Reading the interface of a minibinder for ribonuclease P protein

The starting design is a helical minibinder of 84 residues, set against the protein component of ribonuclease P from Candidatus Levybacteria. Every structure and every change in binding here is computed, not measured.

Target: MFKKGLRLPKSTKFTKENQISSSFFLIKIAENGTDFNRFGVIVSKKIDKRATVRNRIKRQIRHCVEENKNDLPIGRDILILVRNDIKNKETKEICKSIAEIFRKIK

Starting design: GISAQEAFKEMLAAAEKMEKMSEKDAQKYGENLLKDLENRGFDFDKDLKLLSKDEIKSLGRFARLVNYGDDSADDFLAAYYTLQ

This is the structural model for those sequences.
Amino acid sequence: MFKKGLRLPKSTKFTKENQISSSFFLIKIAENGTDFNRFGVIVSKKIDKRATVRNRIKRQIRHCVEENKNDLPIGRDILILVRNDIKNKETKEICKSIAEIFRKIK
Amino acid sequence: GISAQEAFKEMLAAAEKMEKMSEKDAQKYGENLLKDLENRGFDFDKDLKLLSKDEIKSLGRFARLVNYGDDSADDFLAAYYTLQ
């Protein structure tokens, strides 16, 4: 789980016009009016019905976000939605994907 | 089973009630509703597609009141954000 001040709040409104889609992720971005970034991760049971697997995937993604968050512009709310089964992917492959997407966020 | 229109109406009605609850109570209420919809045969990936774009947009009120990280809420939110 992200730090309390860095968790995505309930009030964030995302639009279709500000998103990036890849093989692993759909990432939605919104400007938040602050000087820091906030993050959320969604892994549905469609990916794996076992909560332990979904929680492991969330932990891998949070690690990759922490590793790459300084490449982002300031003041963004970022929702990371897992699109496809990544349970058998190595953390380095997941982080490469996150880094590539983060470089596209303006 | 429950139709997409019936599920839609239940989620809108729930949002109105949930806005008057504490955060914890709203999250529990929303998760219980979503579990109930699943138990009644509603498939978030298949059946939300039957709603119009305006109806999907209207679900944003409900979507912002559920707790991402909860099992049924994550299933709903994954489908909702994919269709938005």

The binder's fifth helix lies across the target's strands. Binder Tyr81 rests against target Phe14, Lys28, Ile42 and Leu79, while Tyr68, in a binder loop, meets target Leu8 and Gly40. Binder Glu38 and Asp75 form salt bridges with target Lys45, and binder Asp45, Asp71 and Asp74 pair with target Lys46, Arg54 and Lys58 respectively.

Each candidate carries substitutions in the binder and is compared with the baseline, the best design up to that point.

1. Q: How do aspartate in place of Asn67, isoleucine in place of Thr82 and arginine in place of Gln84 affect the bound state? A: It is predicted to be destabilised. Binder Gln84 hydrogen-bonds to target Lys28 and the Phe14 backbone, whereas arginine only grazes them. Binder Asp67 gains a backbone hydrogen bond to target Lys10, but binder Glu38 loses its salt bridge. The lost bonds may outweigh the gain. The baseline stays.

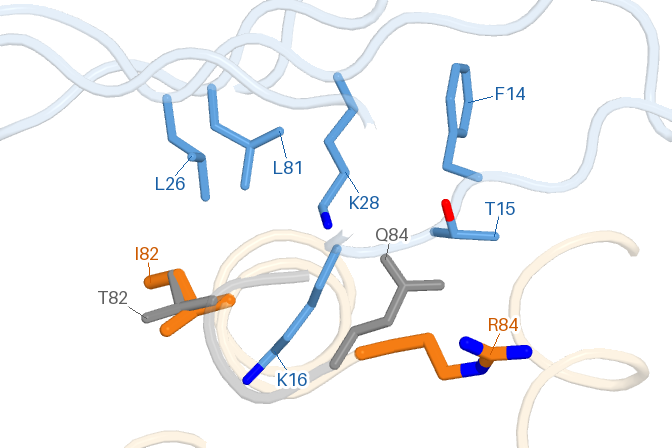
Arginine in place of Gln84 and isoleucine in place of Thr82 near target Phe14, Leu26 and Lys28, with old side chains gray, new ones orange and target residues blue. Throughout, dashed lines are the polar contacts of just the one model drawn; the discussion ignores those that don't recur across predictions.

2. Q: What do lysine in place of Arg64 and valine in place of Tyr81 do to binding? A: They are predicted to impair it greatly. Valine keeps target Lys28 and Leu79 but no longer reaches Phe14 or Ile42, suggesting that it is too small for this largely hydrophobic patch. The binder moves, and its Asp75 loses the salt bridge to target Lys45.

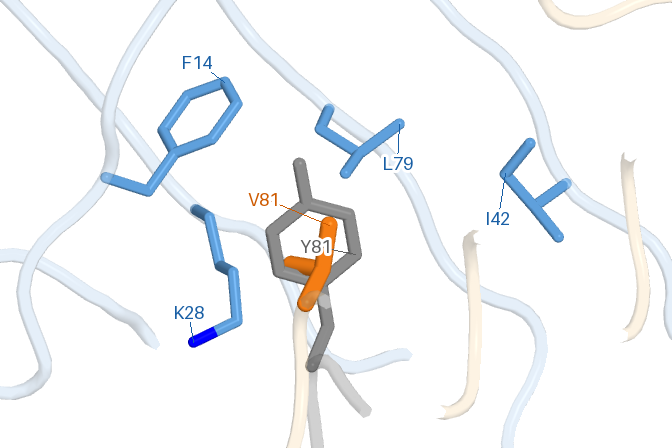
Valine in place of Tyr81, with target Phe14, Lys28, Ile42 and Leu79.

3. Q: Are glutamine in place of Arg64, lysine in place of Asp75 and phenylalanine in place of Tyr81 enhancing, neutral or detrimental? A: Strongly detrimental to predicted affinity. The binder cannot be placed reliably, so new contacts are unknown. Repulsion is plausible, since a positive charge replaces the acid that pairs with target Lys45.

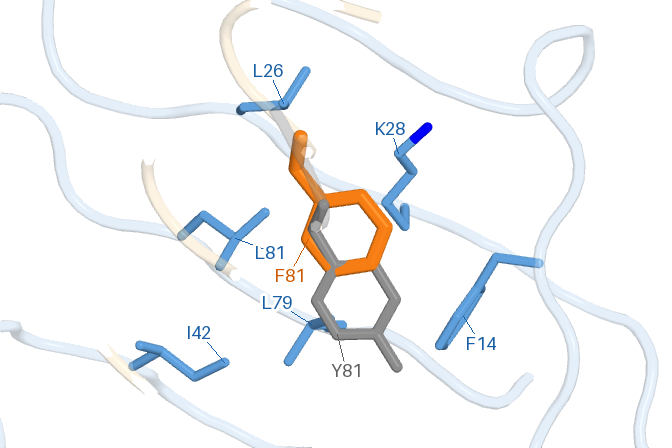
Phenylalanine in place of Tyr81, with target Phe14, Lys28 and Leu79.

4. Q: With asparagine in place of Glu23, tryptophan in place of Tyr81 and valine in place of Thr82, does the candidate or the baseline bind more strongly? A: The baseline, by a wide predicted margin. Tryptophan covers much of tyrosine's patch, but binder Gln84 loses its hydrogen bonds and Glu38 its salt bridge. The larger ring may disturb its neighbours.

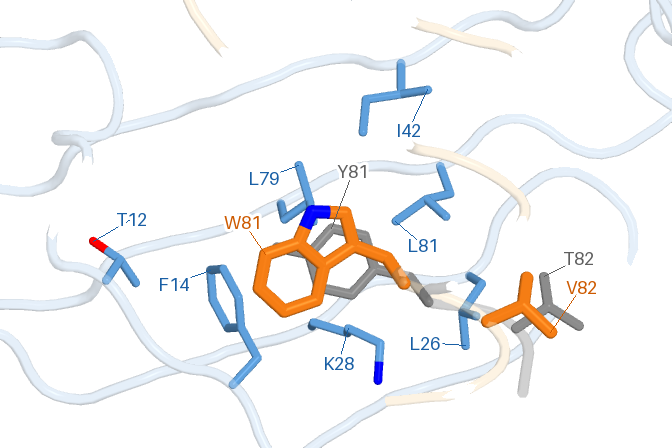
Tryptophan in place of Tyr81 and valine in place of Thr82, with target Phe14, Lys28 and Leu81.

5. Q: Where does a candidate with glutamate in place of Asp75 and arginine in place of Tyr81 rank? A: Far below the baseline in predicted binding, with no dependable bound arrangement. Glutamate preserves the charge, so suspicion falls more on arginine, which would bring a positive charge to hydrophobic residues and target Lys28.

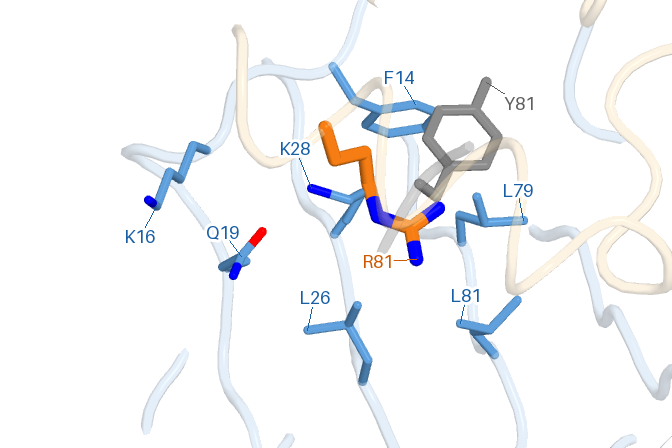
Arginine in place of Tyr81, overlaid on the baseline's pose, with target Phe14, Lys28 and Leu79.

6. Q: How does the bound state respond to isoleucine in place of Leu12, aspartate in place of Asn67 and isoleucine in place of Thr82? A: It is predicted to be stabilised, and all three are carried forward. Binder Asn67 has no lasting contact, but aspartate forms a salt bridge with target Arg7 and lies against Lys10, a plausible gain on this basic loop. Binder Ile12 stays off the interface and Ile82 only skims it. Candidate 1 shares Asp67 and Ile82, so the outcome evidently depends on what accompanies them.

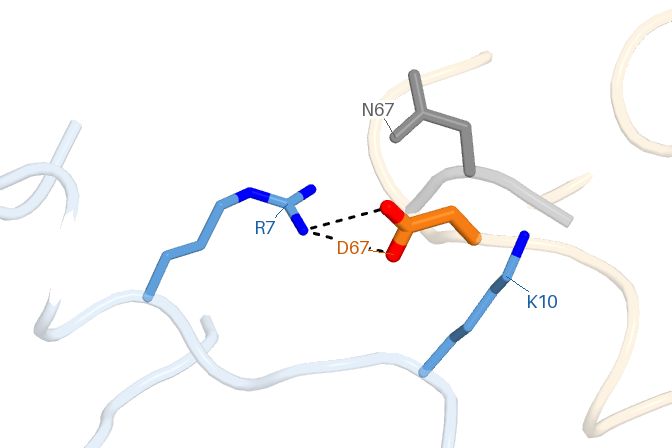
Aspartate in place of Asn67, with target Arg7 and Lys10.

7. Q: What happens to binding with glutamine in place of Tyr68, phenylalanine in place of Tyr81 and valine in place of Ile82? A: It is predicted to weaken sharply. Binder Tyr68 lies against target Arg7, Leu8, Gly40 and Ile42 and hydrogen-bonds to the Leu8 backbone. Glutamine gives all this up, and neighbouring Asp67 loses its salt bridge. Binder Phe81 remains engaged, making position 68 the likelier cause.

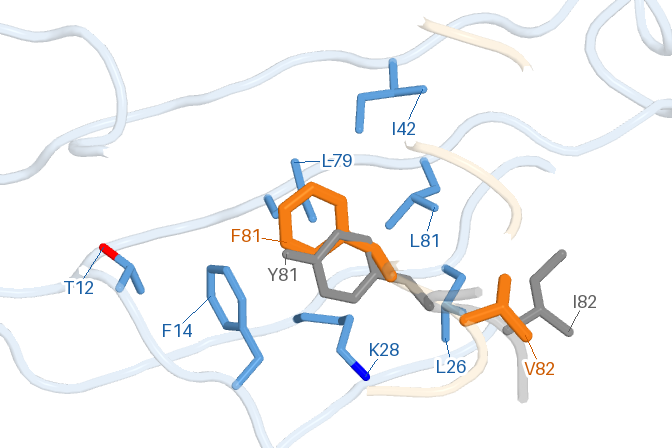
Phenylalanine in place of Tyr81 and valine in place of Ile82, with target Phe14, Ile42 and Leu79.

8. Q: How would you classify aspartate in place of Arg64, lysine in place of Asp74 and glutamate in place of Tyr81? A: Highly detrimental to predicted affinity. No trustworthy complex emerges. Lysine would face target Lys58 with a like charge, and glutamate removes an aromatic ring from a hydrophobic patch; either could be costly.

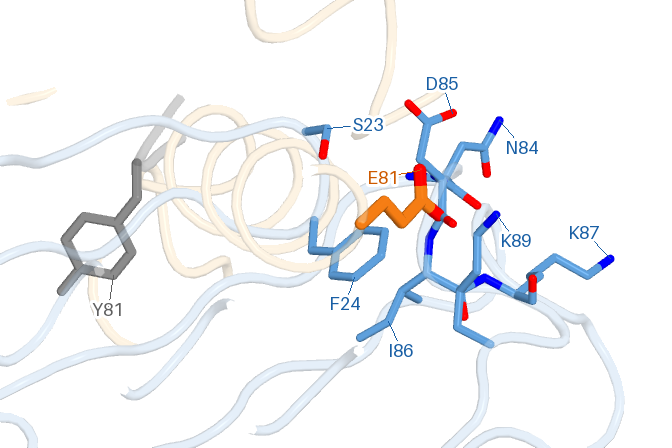
Glutamate in place of Tyr81, overlaid on the baseline's pose, with target Phe24, Lys87 and Lys89.

9. Q: Which binds more strongly, the baseline or a candidate with aspartate in place of Glu23 and isoleucine in place of Val66? A: The candidate is predicted to, and becomes the baseline. Binder Glu23 only brushes target Lys10, whereas aspartate forms a salt bridge with it. The shorter acid may position its charge better. Binder position 66 remains marginal, though its share cannot be separated.

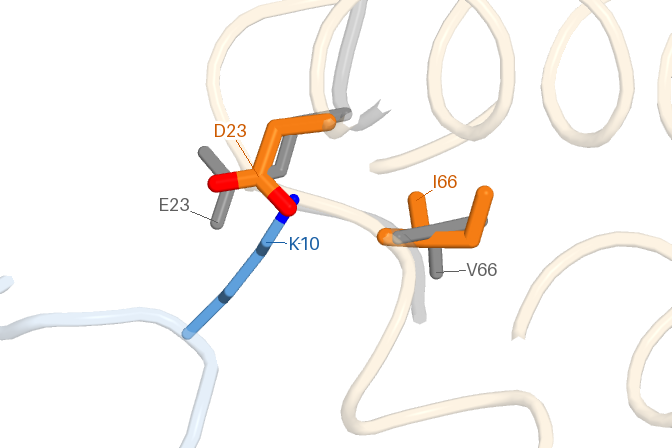
Aspartate in place of Glu23 and isoleucine in place of Val66, with target Lys10.

10. Q: How does a candidate with methionine in place of Tyr68, leucine in place of Asp75 and glutamine in place of Tyr81 rank? A: Far below the baseline in predicted binding. Its placement is uncertain, perhaps because both interface tyrosines disappear along with an acid that grips target Lys45.

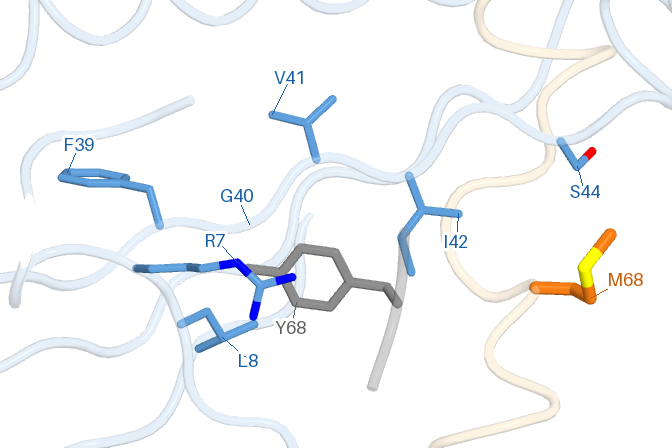
Methionine in place of Tyr68, overlaid on the baseline's pose, with target Arg7, Leu8, Gly40 and Ile42.

11. Q: How do isoleucine in place of Ala78 and phenylalanine in place of Tyr81 affect the bound state? A: It is predicted to be greatly destabilised. Isoleucine presses against target Ile42, Ser44 and Arg83, but the binder repositions. Its Phe81 lacks tyrosine's contacts with target Lys28 and Leu81, and its Asp67 loses the bridge to target Arg7. The added bulk may prevent close seating.

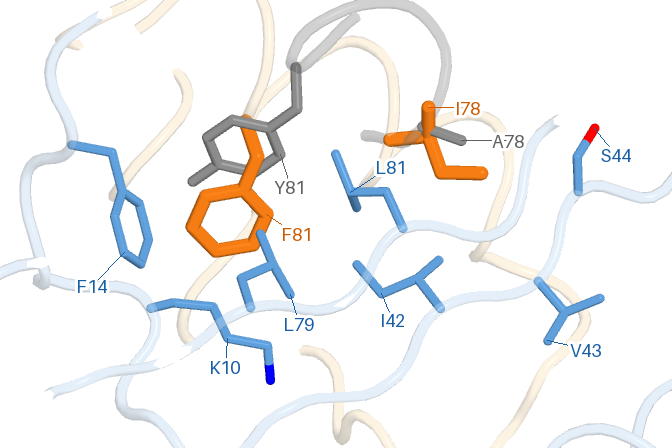
Isoleucine in place of Ala78 and phenylalanine in place of Tyr81, with target Phe14, Ile42, Ser44 and Leu79.

12. Q: What do valine in place of Ser72, phenylalanine in place of Tyr80 and arginine in place of Gln84 do to binding? A: They are predicted to enhance it, and all are kept. Binder position 84 trades a hydrogen bond to the target Phe14 backbone for one from its own backbone to target Lys28. The other two positions make no sustained contact. The contacts do not explain the gain, and Arg84 also appears in the weaker candidate 1.

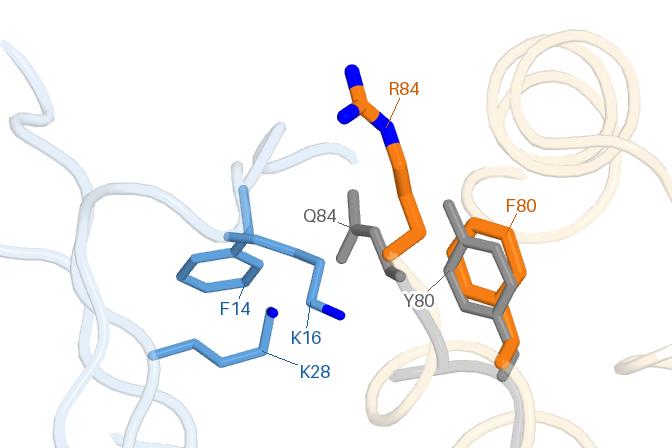
Arginine in place of Gln84 and phenylalanine in place of Tyr80, with target Phe14, Lys16 and Lys28.

13. Q: Are lysine in place of Arg64 and methionine in place of Leu77 enhancing, neutral or detrimental? A: Detrimental to predicted affinity. Binder Arg64 rests against target Ser11 and Lys13 despite the like charge, while lysine merely grazes target Lys10. Binder position 77 stays peripheral. Arginine's broad, flat end may provide packing that lysine cannot.

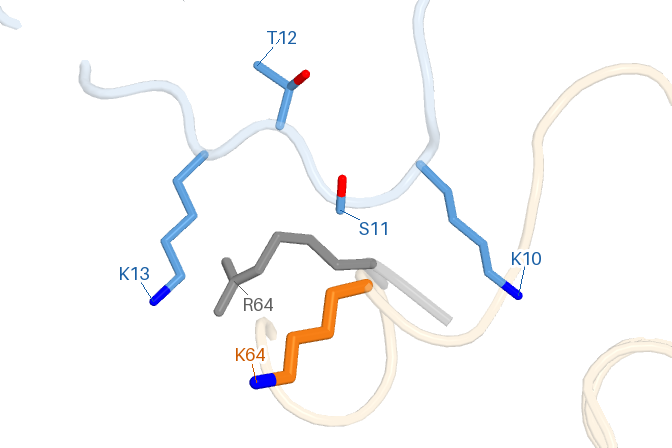
Lysine in place of Arg64, with target Lys10, Ser11 and Lys13.

14. Q: With glutamine in place of both Gly69 and Arg84, is the candidate or the baseline stronger? A: The baseline is predicted to bind far more strongly. Binder position 84 keeps its backbone hydrogen bond, but binder Asp71 loses contact with target Lys45 and its salt bridge to Arg54. Glycine may allow a loop shape that positions this nearby acid.

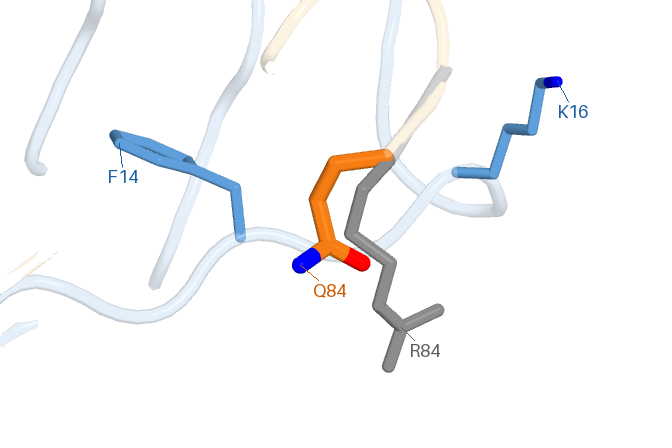
Glutamine in place of Arg84, with target Phe14 and Lys16.

15. Q: Where does a candidate with leucine in place of Tyr68 and serine in place of Gly69 rank? A: Far below the baseline in predicted binding. Leucine still meets target Gly40 and Ile42 but loses Arg7 and Leu8. The binder shifts, and its Asp67 salt bridge breaks. Hydrophobic bulk seems a poor substitute for tyrosine's reach and hydroxyl, although losing glycine may contribute.

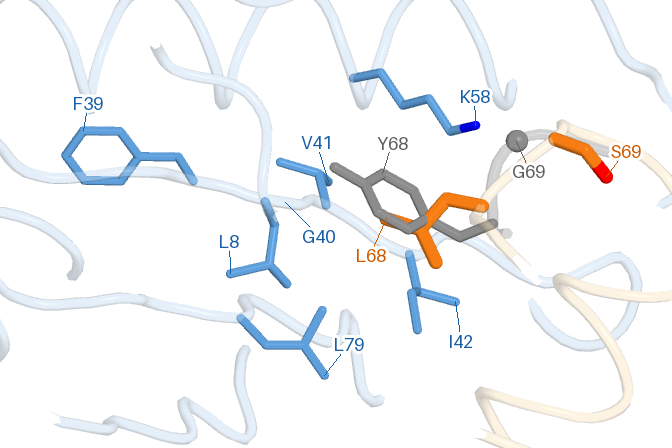
Leucine in place of Tyr68 and serine in place of Gly69, with target Leu8, Gly40, Ile42 and Lys58.

16. Q: How does the bound state respond to glutamine in place of both Arg64 and Gly69? A: It is predicted to be greatly destabilised. Binder Gln64 keeps target Lys13 but loses Ser11. Despite new hydrogen bonds elsewhere, binder Tyr68 loses its bonds to target Arg7 and Leu8. As in candidate 14, replacing glycine may distort the loop.

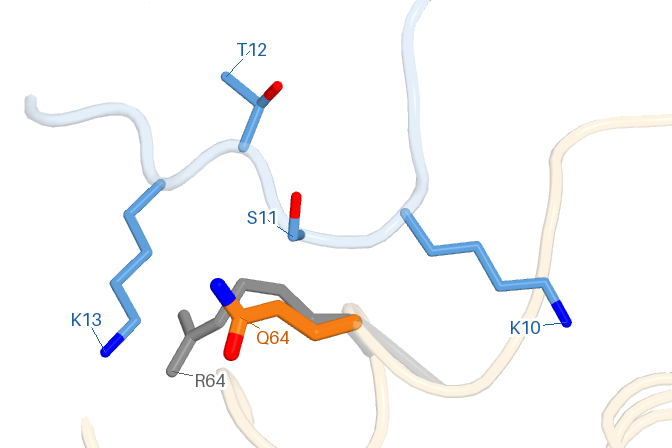
Glutamine in place of Arg64, with target Ser11 and Lys13.

17. Q: What happens to binding with proline in place of Asp45, glutamate in place of Asp67 and isoleucine in place of Asp74? A: It is predicted to be severely impaired, and the model cannot settle on a placement. Isoleucine cannot form a salt bridge with target Lys58, and proline may disrupt the binder's third helix.

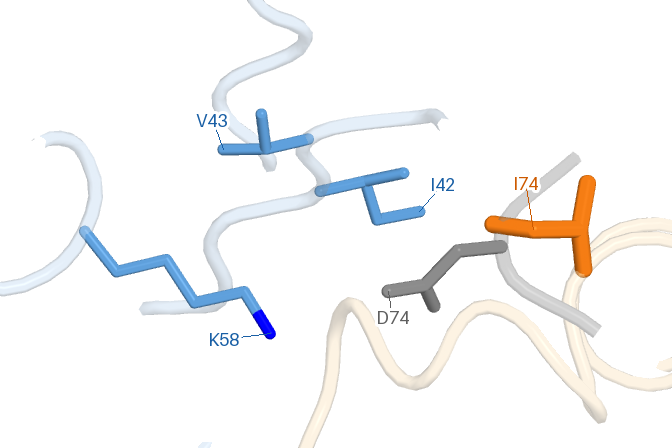
Isoleucine in place of Asp74, with target Ile42, Val43 and Lys58.

18. Q: How would you classify tyrosine in place of Leu65, glutamate in place of Ile66 and glycine in place of Asp67? A: Strongly detrimental to predicted affinity, with no reliable bound structure. Glycine removes the acid paired with target Arg7. The other substitutions, at positions that hardly reach the target, might upset the binder's own packing.

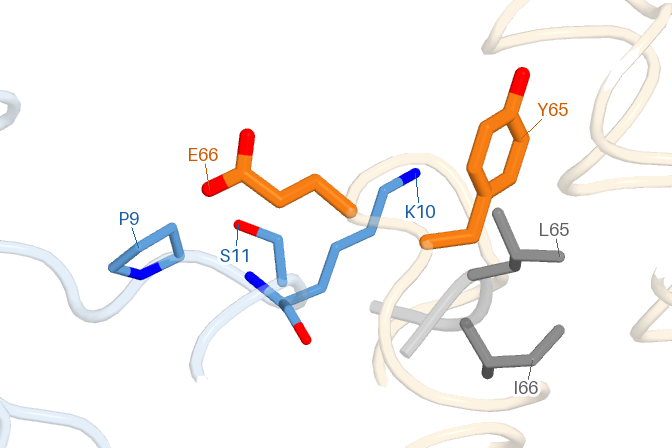
Tyrosine in place of Leu65 and glutamate in place of Ile66, overlaid on the baseline's pose, with target Pro9, Lys10 and Ser11.

The best design overall is candidate 12, which accumulates Ile12, Asp23, Ile66, Asp67, Val72, Phe80, Ile82 and Arg84. It is predicted to bind far better than the start, with a confidently modelled interface.

Final design: GISAQEAFKEMIAAAEKMEKMSDKDAQKYGENLLKDLENRGFDFDKDLKLLSKDEIKSLGRFARLIDYGDDVADDFLAAFYILR

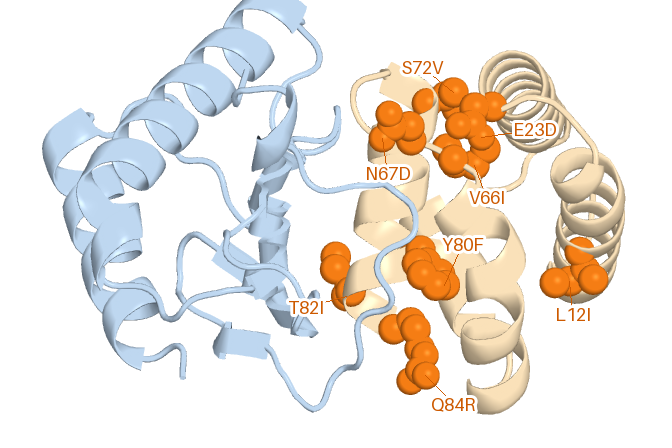
The final complex, with the target pale blue, the binder pale orange and side chains that differ from the start as orange spheres.

The predictions favor two tyrosines surrounded by well-placed acids. Binder Tyr68 reaches target Arg7, Leu8, Gly40 and Ile42, while binder Tyr81 covers target Phe14, Lys28, Leu79 and Leu81. Aspartates at binder positions 23, 67, 71, 74 and 75 pair with target Lys10, Arg7, Arg54, Lys58 and Lys45 respectively. Arginine at binder position 64 and glycine at 69 also appear worth keeping.

The predictions disfavor replacing either tyrosine, even with another aromatic at 81, putting positive or hydrophobic side chains at 74 or 75, and possibly adding bulk at 78. Because no substitution is tested alone, each of these preferences remains an inference.